# Side-chain changes in a minibinder for glycine cleavage system H protein

The target is glycine cleavage system H protein from Mycoplasmatota: MKKIDNFLIIEKNGDIYTIYPSAELQDDIGTTGFLQYQKDKKHLKKGDLVLTIEASKAVLYVRTPISGTIIEINENAIKKPDLINSHLDNENWIVKLKDVNFEEFDILEDY

The starting design is a helical minibinder of 77 residues: SEEEADADFLRRFKEYVKKNFPTPEAITEFARDERTVIEAISREFGISEEEAEEVFNKNMDEIEDIQREYLEELRAQ

In silico complex, binder last:
């Protein structure tokens, strides 16, 4: 099940939610040269900063549209930032969350 | 009002950015680490880093827009 909010795609697979950049976001910012994940928070509240993306057209502050607990960040993208621009979901993903507030997810626009 | 305070902050932040980062490389390097931006807000506006972080978080979308628009302006020169 996929939702969209503020150019981010949120996919629910069982109890795990994954946040991805939309193609429009990828085009708008250009080629990603640098990433920095927020390291001092394990539990995110809706609106919290997840990471900063420096790309050729812009610096983007990525905020989570949903509350949840971080279970995984894309370590490969830290080493190879242009993975954020990939068309492959297993390369461009941003964060995986558990214990997500389902009501916050459910009200998002269908993708 | 809170809305007037936010608008005043954003106007002053925009002025600060244009005065201090005259090249695409400079504004990009400034923007890339939110801690750098928060520390500049603290220093420039004379508030604690905790207060500056609150201001940054509240206005994050508008701050991003200011930085993006200015970067576009610089590259159009």
């Amino acid at each position: 099940m996929k939702k969209i909010d503020n150019f981010l795609i949120i996919e629910k697979n069982g109890d795990i939610y994954t946040i991805y950049p939309s193609a429009e976001l990828q085009d708008d910012i250009g080629t990603t040269g640098f990433l920095q994940y927020q390291k001092d928070k394990k539990h995110l509240k809706k609106g919290d900063l997840v990471l900063t993306i420096e790309a050729s057209k812009a610096v983007l502050y990525v905020r989570t549209p949903i509350s949840g607990t971080i279970i995984e960040i894309n370590e490969n993208a830290i080493k190879k930032p242009d993975l954020i621009n990939s068309h492959l979901d297993n390369e461009n993903w941003i964060v995986k969350l558990k214990d997500v507030n389902f009501e916050e997810f459910d009200i998002l626009e269908d993708y | 009002s809170e809305e007037e305070a936010d608008a005043d902050f954003l106007r002053r932040f925009k002025e600060y950015v244009k005065k201090n980062f005259p090249t695409p490389e400079a504004i990009t390097e400034f923007a890339r680490d939110e801690r750098t931006v928060i520390e500049a807000i603290s220093r420039e506006f004379g508030i604690s880093e905790e207060e500056a972080e609150e201001v940054f978080n509240k206005n994050m979308d508008e701050i991003e827009d200011i930085q993006r628009e200015y970067l576009e302006e610089l590259r159009a020169q």

The site consists mainly of target strands and nearby loops. Target Leu49, Ala58, Val59, Leu60 and Tyr61 offer a largely nonpolar surface, accompanied by the charges of Glu54 and Arg63. The binder meets it with its second, third and fourth helices.

All structures and outcomes here are computed predictions, not experimental measurements. Each trial alters the template, meaning the best design so far, and its changes carry forward only if they improve on it.

## Trial 1: Arg32Lys and Gln67Phe

Under Arg32Lys and Gln67Phe, predicted affinity holds about steady. In helix 2, binder Arg32 forms a salt bridge with target Glu54, whereas lysine lies against target Phe34. In helix 4, Phe67 trades a hydrogen bond to target Tyr61 for packing, and binder Arg68 leaves target Ala58. New packing may offset the losses, but neither change is kept.

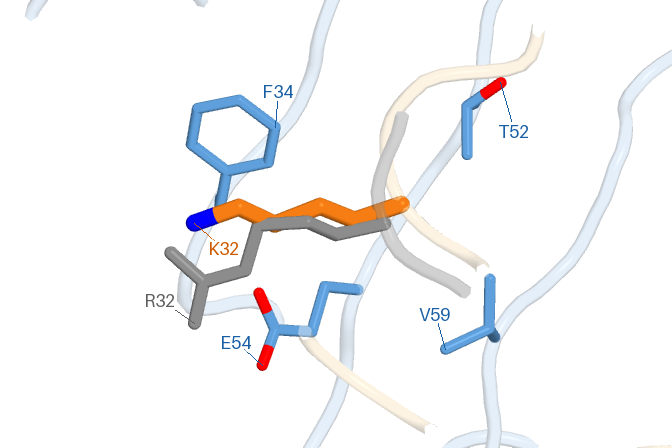
Arg32Lys, with the old side chain gray, the new one orange, and target Phe34, Thr52, Glu54 and Val59 blue. Here and below, any dashes link polar atoms that lie close in one sampled model; the description keeps to bonds found in a majority of the models.

## Trial 2: Glu64Gln

Built from the template, the Glu64Gln variant is predicted to be the weaker binder. Binder Glu64, in helix 4, rests against target Leu60 and Tyr61 and hydrogen-bonds to the Tyr61 backbone. Glutamine offers similar shape without the charge, yet this variant cannot be placed reliably on the target, leaving the loss unexplained.

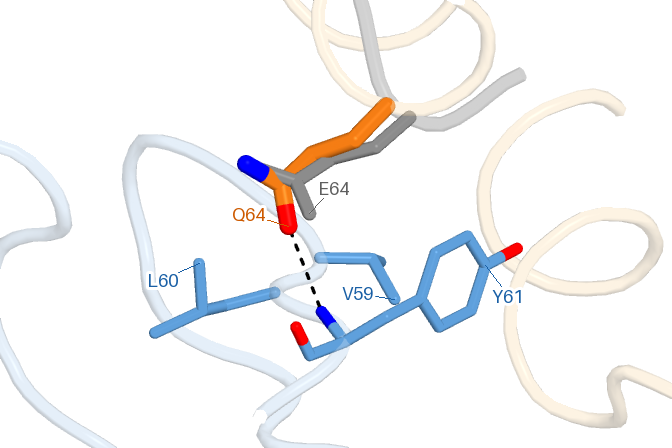
Glu64Gln beside target Val59, Leu60 and Tyr61.

## Trial 3: Arg75Val

Arg75Val renders the modelled binder less sticky toward the target. From the end of helix 4, Arg75 hydrogen-bonds to the backbone of target Ser56. A short, nonpolar valine side chain cannot supply that bond, which may be why no dependable complex emerges.

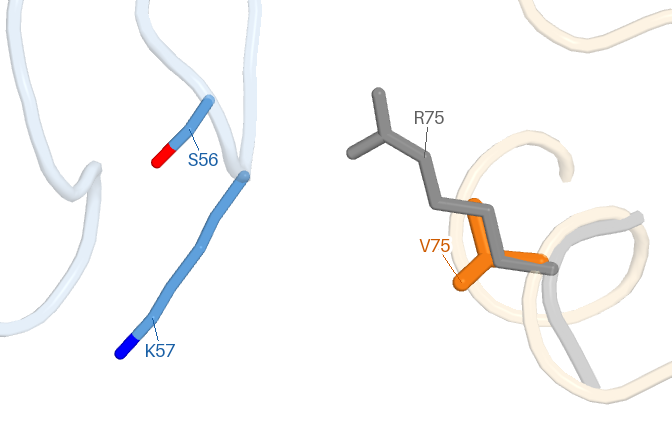
Arg75Val with target Ser56 and Lys57.

## Trial 4: Arg32Ala

Predicted affinity for the Arg32Ala variant falls sharply. Alanine has neither the reach to lie along target Glu54 nor the charge to pair with it, and the binding geometry becomes uncertain. This suggests that the arginine is an anchor.

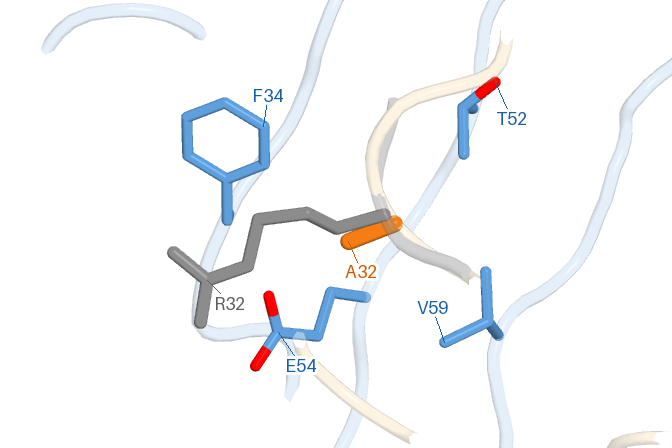
Arg32Ala laid onto the template's pose, with target Phe34, Thr52, Glu54 and Val59.

## Trial 5: Met60Tyr

Under Met60Tyr, computed affinity drops steeply. Binder Met60, in helix 4, fits among target Leu49, Tyr61 and Arg63, while the variant finds no convincing fit. Flexible methionine can probably conform to a space that a rigid ring cannot.

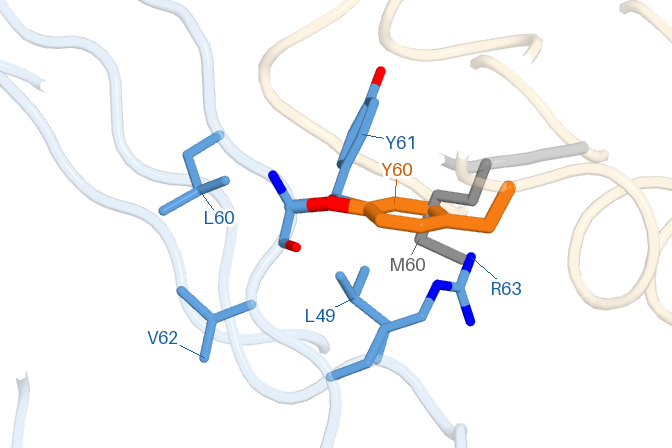
Met60Tyr among target Leu49, Tyr61, Arg63 and their neighbors.

## Trial 6: Arg35Asp

The Arg35Asp variant is predicted to be a much stronger binder than the template. Neither residue at this helix 3 position keeps a lasting contact with the target, so contacts do not explain the gain. Charge reversal might act at a distance, or aspartate might stabilize the start of the helix. Arg35Asp joins the template.

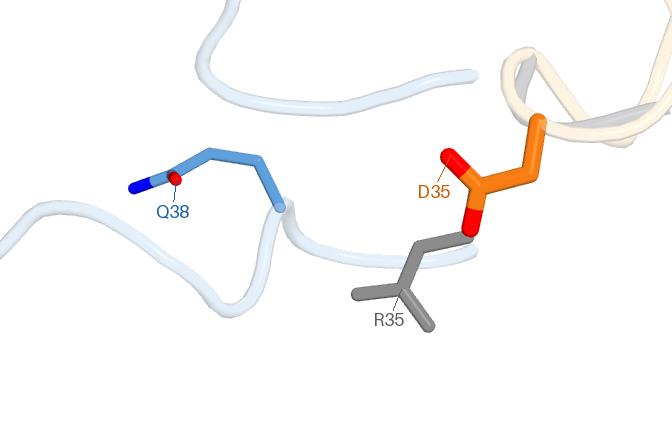
Arg35Asp with target Gln38.

## Trial 7: Arg75Tyr

Arg75Tyr makes the binder far less sticky in the prediction. Tyrosine only grazes target Ser56, where arginine hydrogen-bonds to the backbone. Binder Gln67 also stops packing against target Tyr61. These losses apparently outweigh any relief from separating the like charges of binder Glu53 and target Asp40.

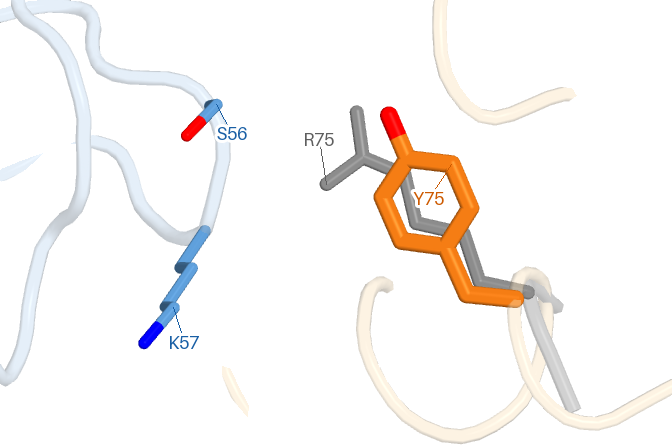
Arg75Tyr with target Ser56 and Lys57.

## Trial 8: Arg68Phe

Predicted affinity for the Arg68Phe variant goes far down. Both side chains reach target Ala58 from helix 4. Binder Arg75 gains a hydrogen bond to the target Lys57 backbone, while binder Gln67 loses its packing against target Tyr61. Covering Ala58 seems insufficient, and arginine's charge or flexibility may matter.

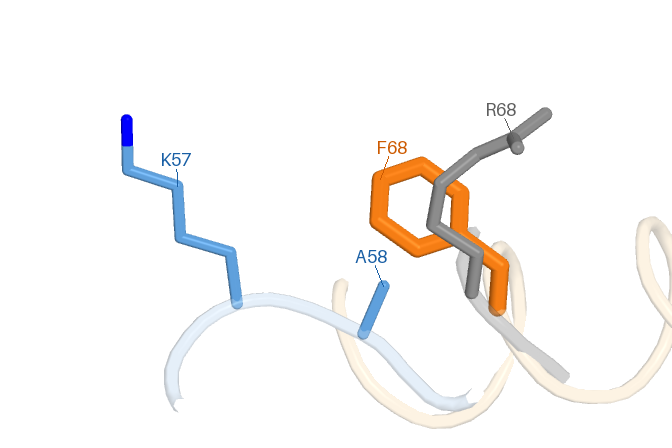
Arg68Phe beside target Lys57 and Ala58.

## Trial 9: Leu71Arg

Under Leu71Arg, expected affinity declines greatly. Leucine in helix 4 only brushes target Lys57 and Ala58, and arginine adds merely a glancing contact with Val59. However, binder Arg68 leaves target Ala58, and binder Arg75 loses its bond to target Ser56. A positive charge between these arginines plausibly displaces both.

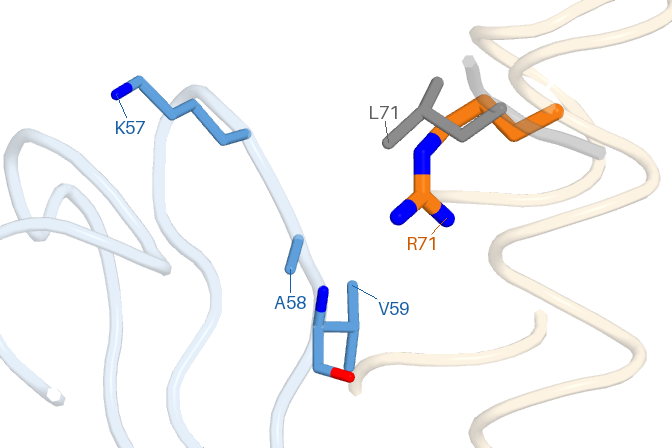
Leu71Arg with target Lys57, Ala58 and Val59.

## Trial 10: Ala31Glu

Made from the template, the Ala31Glu variant is modelled as much the weaker binder. Binder Ala31, in helix 2, sits against target Val59 while its backbone hydrogen-bonds to target Tyr61. The variant has no trustworthy placement, perhaps because so close an approach leaves little room for a larger, charged group.

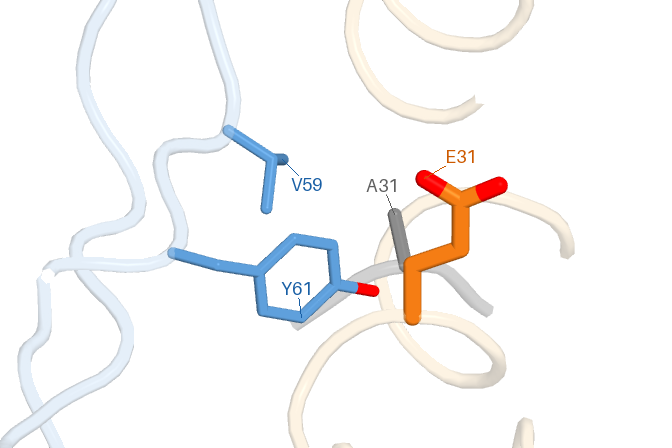
Ala31Glu beside target Val59 and Tyr61.

## Trial 11: Val37Trp

Val37Trp leaves the modelled binder far less sticky. Valine in helix 3 makes only marginal contact with target Tyr61, and with tryptophan the complex is poorly defined. A light contact need not mean spare room: the large ring may crowd the interface or the binder's own helices.

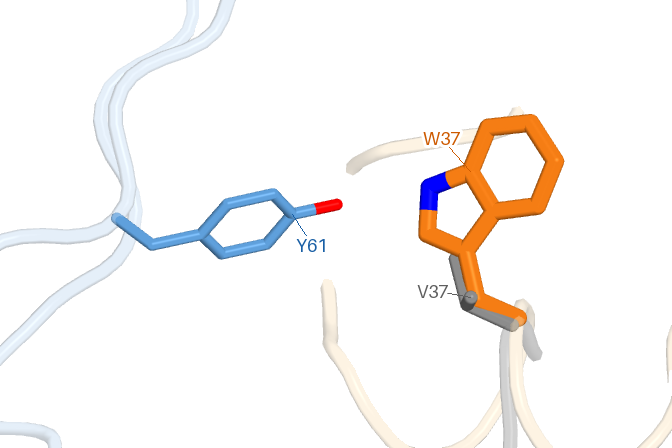
Val37Trp with target Tyr61.

## Trial 12: Glu34Val and Arg68Glu

Predicted affinity for the variant with Glu34Val and Arg68Glu falls heavily. In the template, Glu34 of helix 3 hydrogen-bonds to target Gln36 and leans on target Leu49, while binder Arg68 meets target Ala58. One change removes a polar group and the other reverses a charge. No reliable complex results, and their effects cannot be separated.

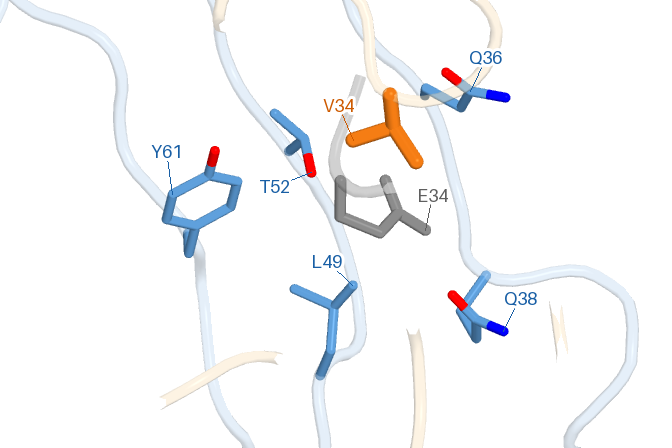
Glu34Val with target Gln36, Gln38, Leu49, Thr52 and Tyr61.

## Trial 13: Gln67Ala

Under Gln67Ala, computed affinity goes down. Binder Gln67 both packs against and hydrogen-bonds to target Tyr61, whereas alanine holds no persistent contact. The position appears to need enough length to reach that ring.

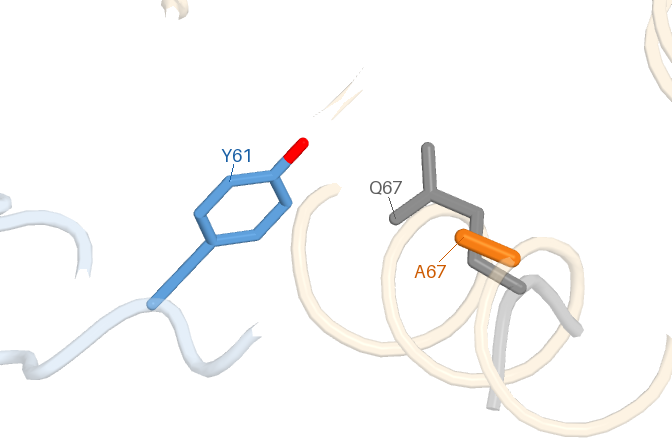
Gln67Ala with target Tyr61.

## Trial 14: Thr28Val and Glu64Gln

The variant carrying Thr28Val and Glu64Gln is predicted to bind more weakly than the template. Valine in helix 2 still touches target Glu54, and binder Gln64 keeps glutamate's contacts with target Leu60 and Tyr61, so the contacts offer no explanation. Losing a hydroxyl beside Glu54 could be costly, but this trial isolates neither change.

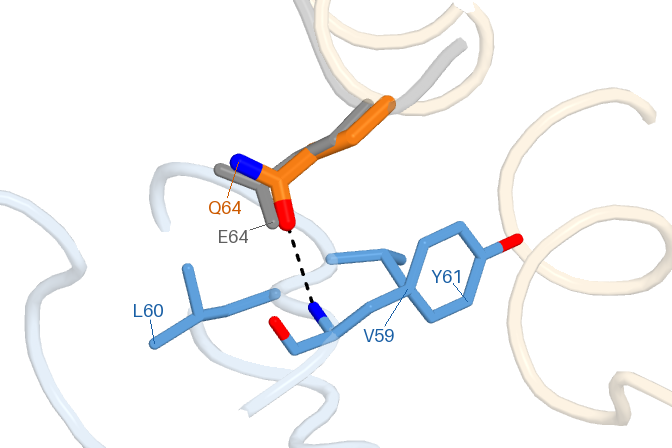
Glu64Gln with target Val59, Leu60 and Tyr61.

## Trial 15: Ala31Phe

Ala31Phe is predicted to render the binder much less sticky. Contacts with target Val59 and Tyr61 survive, but the binder shifts, presumably to accommodate the ring. Binder Glu34 abandons target Gln36 and Leu49 for Tyr61 and a salt bridge with Arg63. Binder Asn57 gains a hydrogen bond to that arginine, and binder Arg32 leaves target Phe34. The new contacts apparently fail to compensate.

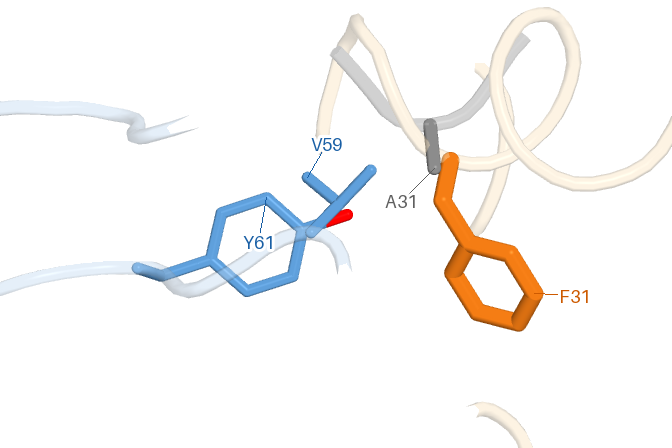
Ala31Phe beside target Val59 and Tyr61.

## Trial 16: Ile27Leu and Glu34Tyr

Predicted affinity for the variant with Ile27Leu and Glu34Tyr rises sharply. Binder Tyr34 hydrogen-bonds to target Gln36 through backbone and packs against Gln38 as well as Leu49, a broader surface that may suit a ring. Position 27, in helix 2, has no sustained target contact before or after, although neighboring Thr28 gains a hydrogen bond to target Glu54. Neither change can be credited alone, and both enter the template.

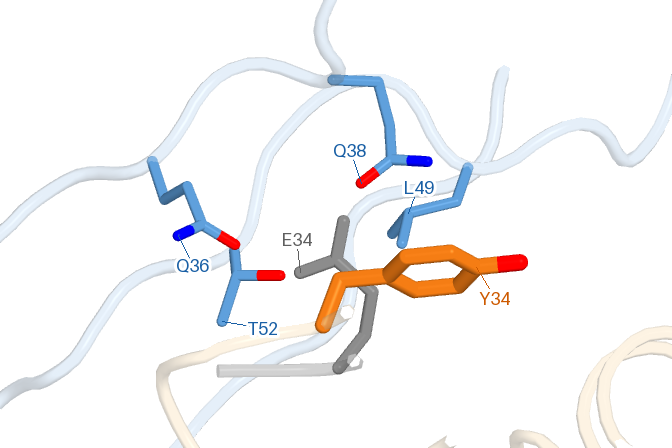
Glu34Tyr with target Gln36, Gln38, Leu49 and Thr52.

## Trial 17: Arg32Glu

Under Arg32Glu, modelled affinity plunges. Binder Arg32 lies against target Phe34 and pairs with target Glu54. Glutamate would set acid against acid, a likely reason that the variant lacks a credible bound arrangement.

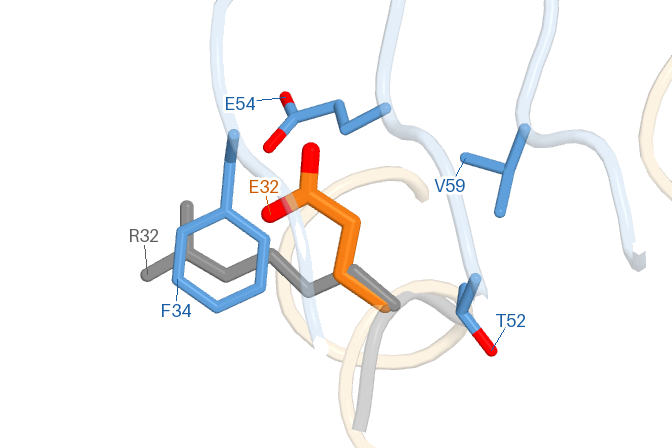
Arg32Glu laid onto the template's pose, with target Phe34, Thr52, Glu54 and Val59.

## Trial 18: Ala31Gly and Tyr34Glu

The variant combining Ala31Gly and Tyr34Glu is expected to be by far the weaker binder. Glycine removes the methyl group facing target Val59 and may loosen helix 2, while glutamate removes the ring covering target Gln38 and Leu49. The binder's placement becomes uncertain, and either change could be responsible.

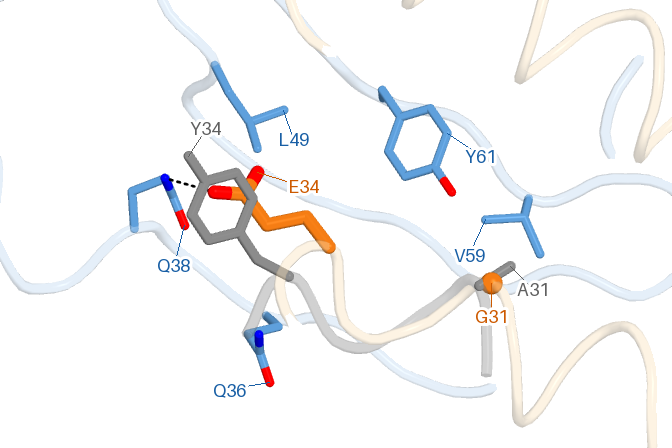
Tyr34Glu and Ala31Gly with target Gln36, Gln38, Leu49, Val59 and Tyr61.

## Trial 19: Glu64Gln

On this template, Glu64Gln renders the modelled binder stickier. Glutamine preserves the packing against target Leu60 and Tyr61 and the hydrogen bond to the Tyr61 backbone, so these contacts do not account for the gain. A neutral amide may be easier to bury, but the same change lowers predicted affinity in the starting design, so any advantage depends on the surrounding sequence. The change is kept.

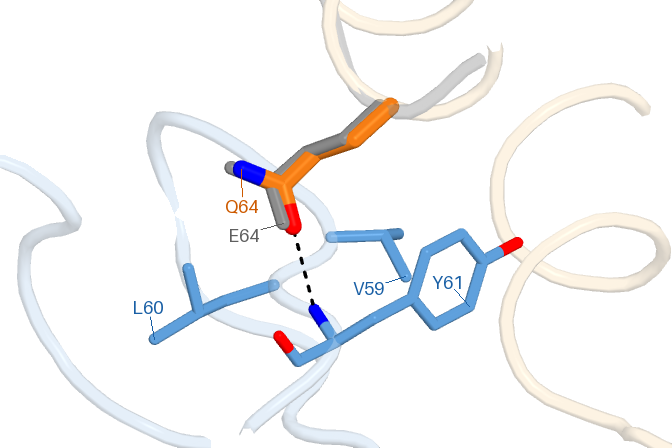
Glu64Gln alongside target Val59, Leu60 and Tyr61.

## The design with Ile27Leu, Glu34Tyr, Arg35Asp and Glu64Gln

The best design overall has this sequence: SEEEADADFLRRFKEYVKKNFPTPEALTEFARDYDTVIEAISREFGISEEEAEEVFNKNMDEIQDIQREYLEELRAQ

It is predicted to bind far better than the starting design, and its interface is modelled with confidence. In this complex, binder Asp33 also hydrogen-bonds to target Gln36, and binder Arg68 forms a salt bridge with target Asp28 and a hydrogen bond to its backbone.

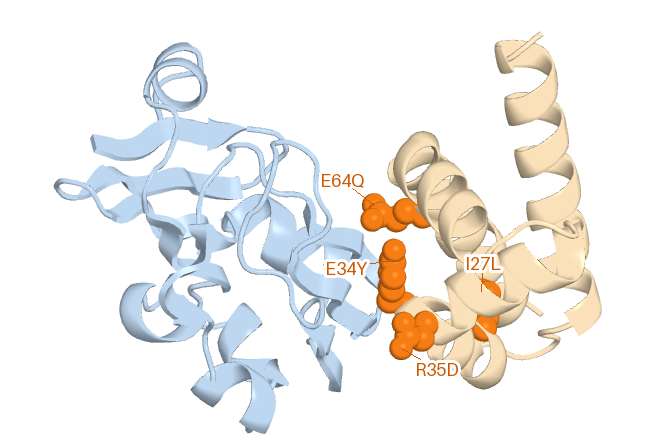
The whole final complex, with the target pale blue, the binder pale orange and side chains that differ from the start as orange spheres.

## What this target wants from a binder

Around target Val59 and Tyr61, the predictions favor a close fit: small alanine at binder position 31, flexible methionine at 60, and side chains at 64 and 67 long enough to reach Tyr61. Glutamine serves at both, although at 64 it surpasses glutamate only in the final sequence context.

Around this center, they favor binder arginines at 32, 68 and 75, facing target Glu54, Asp28 and the Ser56 backbone respectively. The best design also retains binder Thr28 against target Glu54, binder Phe56 against target Tyr61, and binder Asp61 paired with target Arg63. Binder Tyr34 is favored together with Leu27, and Asp35 is favored despite having no stable target contact.

The predictions argue against bulky rings at binder positions 31, 37 and 60, glutamate at 31 or 32, alanine at 32 or 67, arginine at 71, and hydrophobic or aromatic replacements for the arginines at 68 and 75.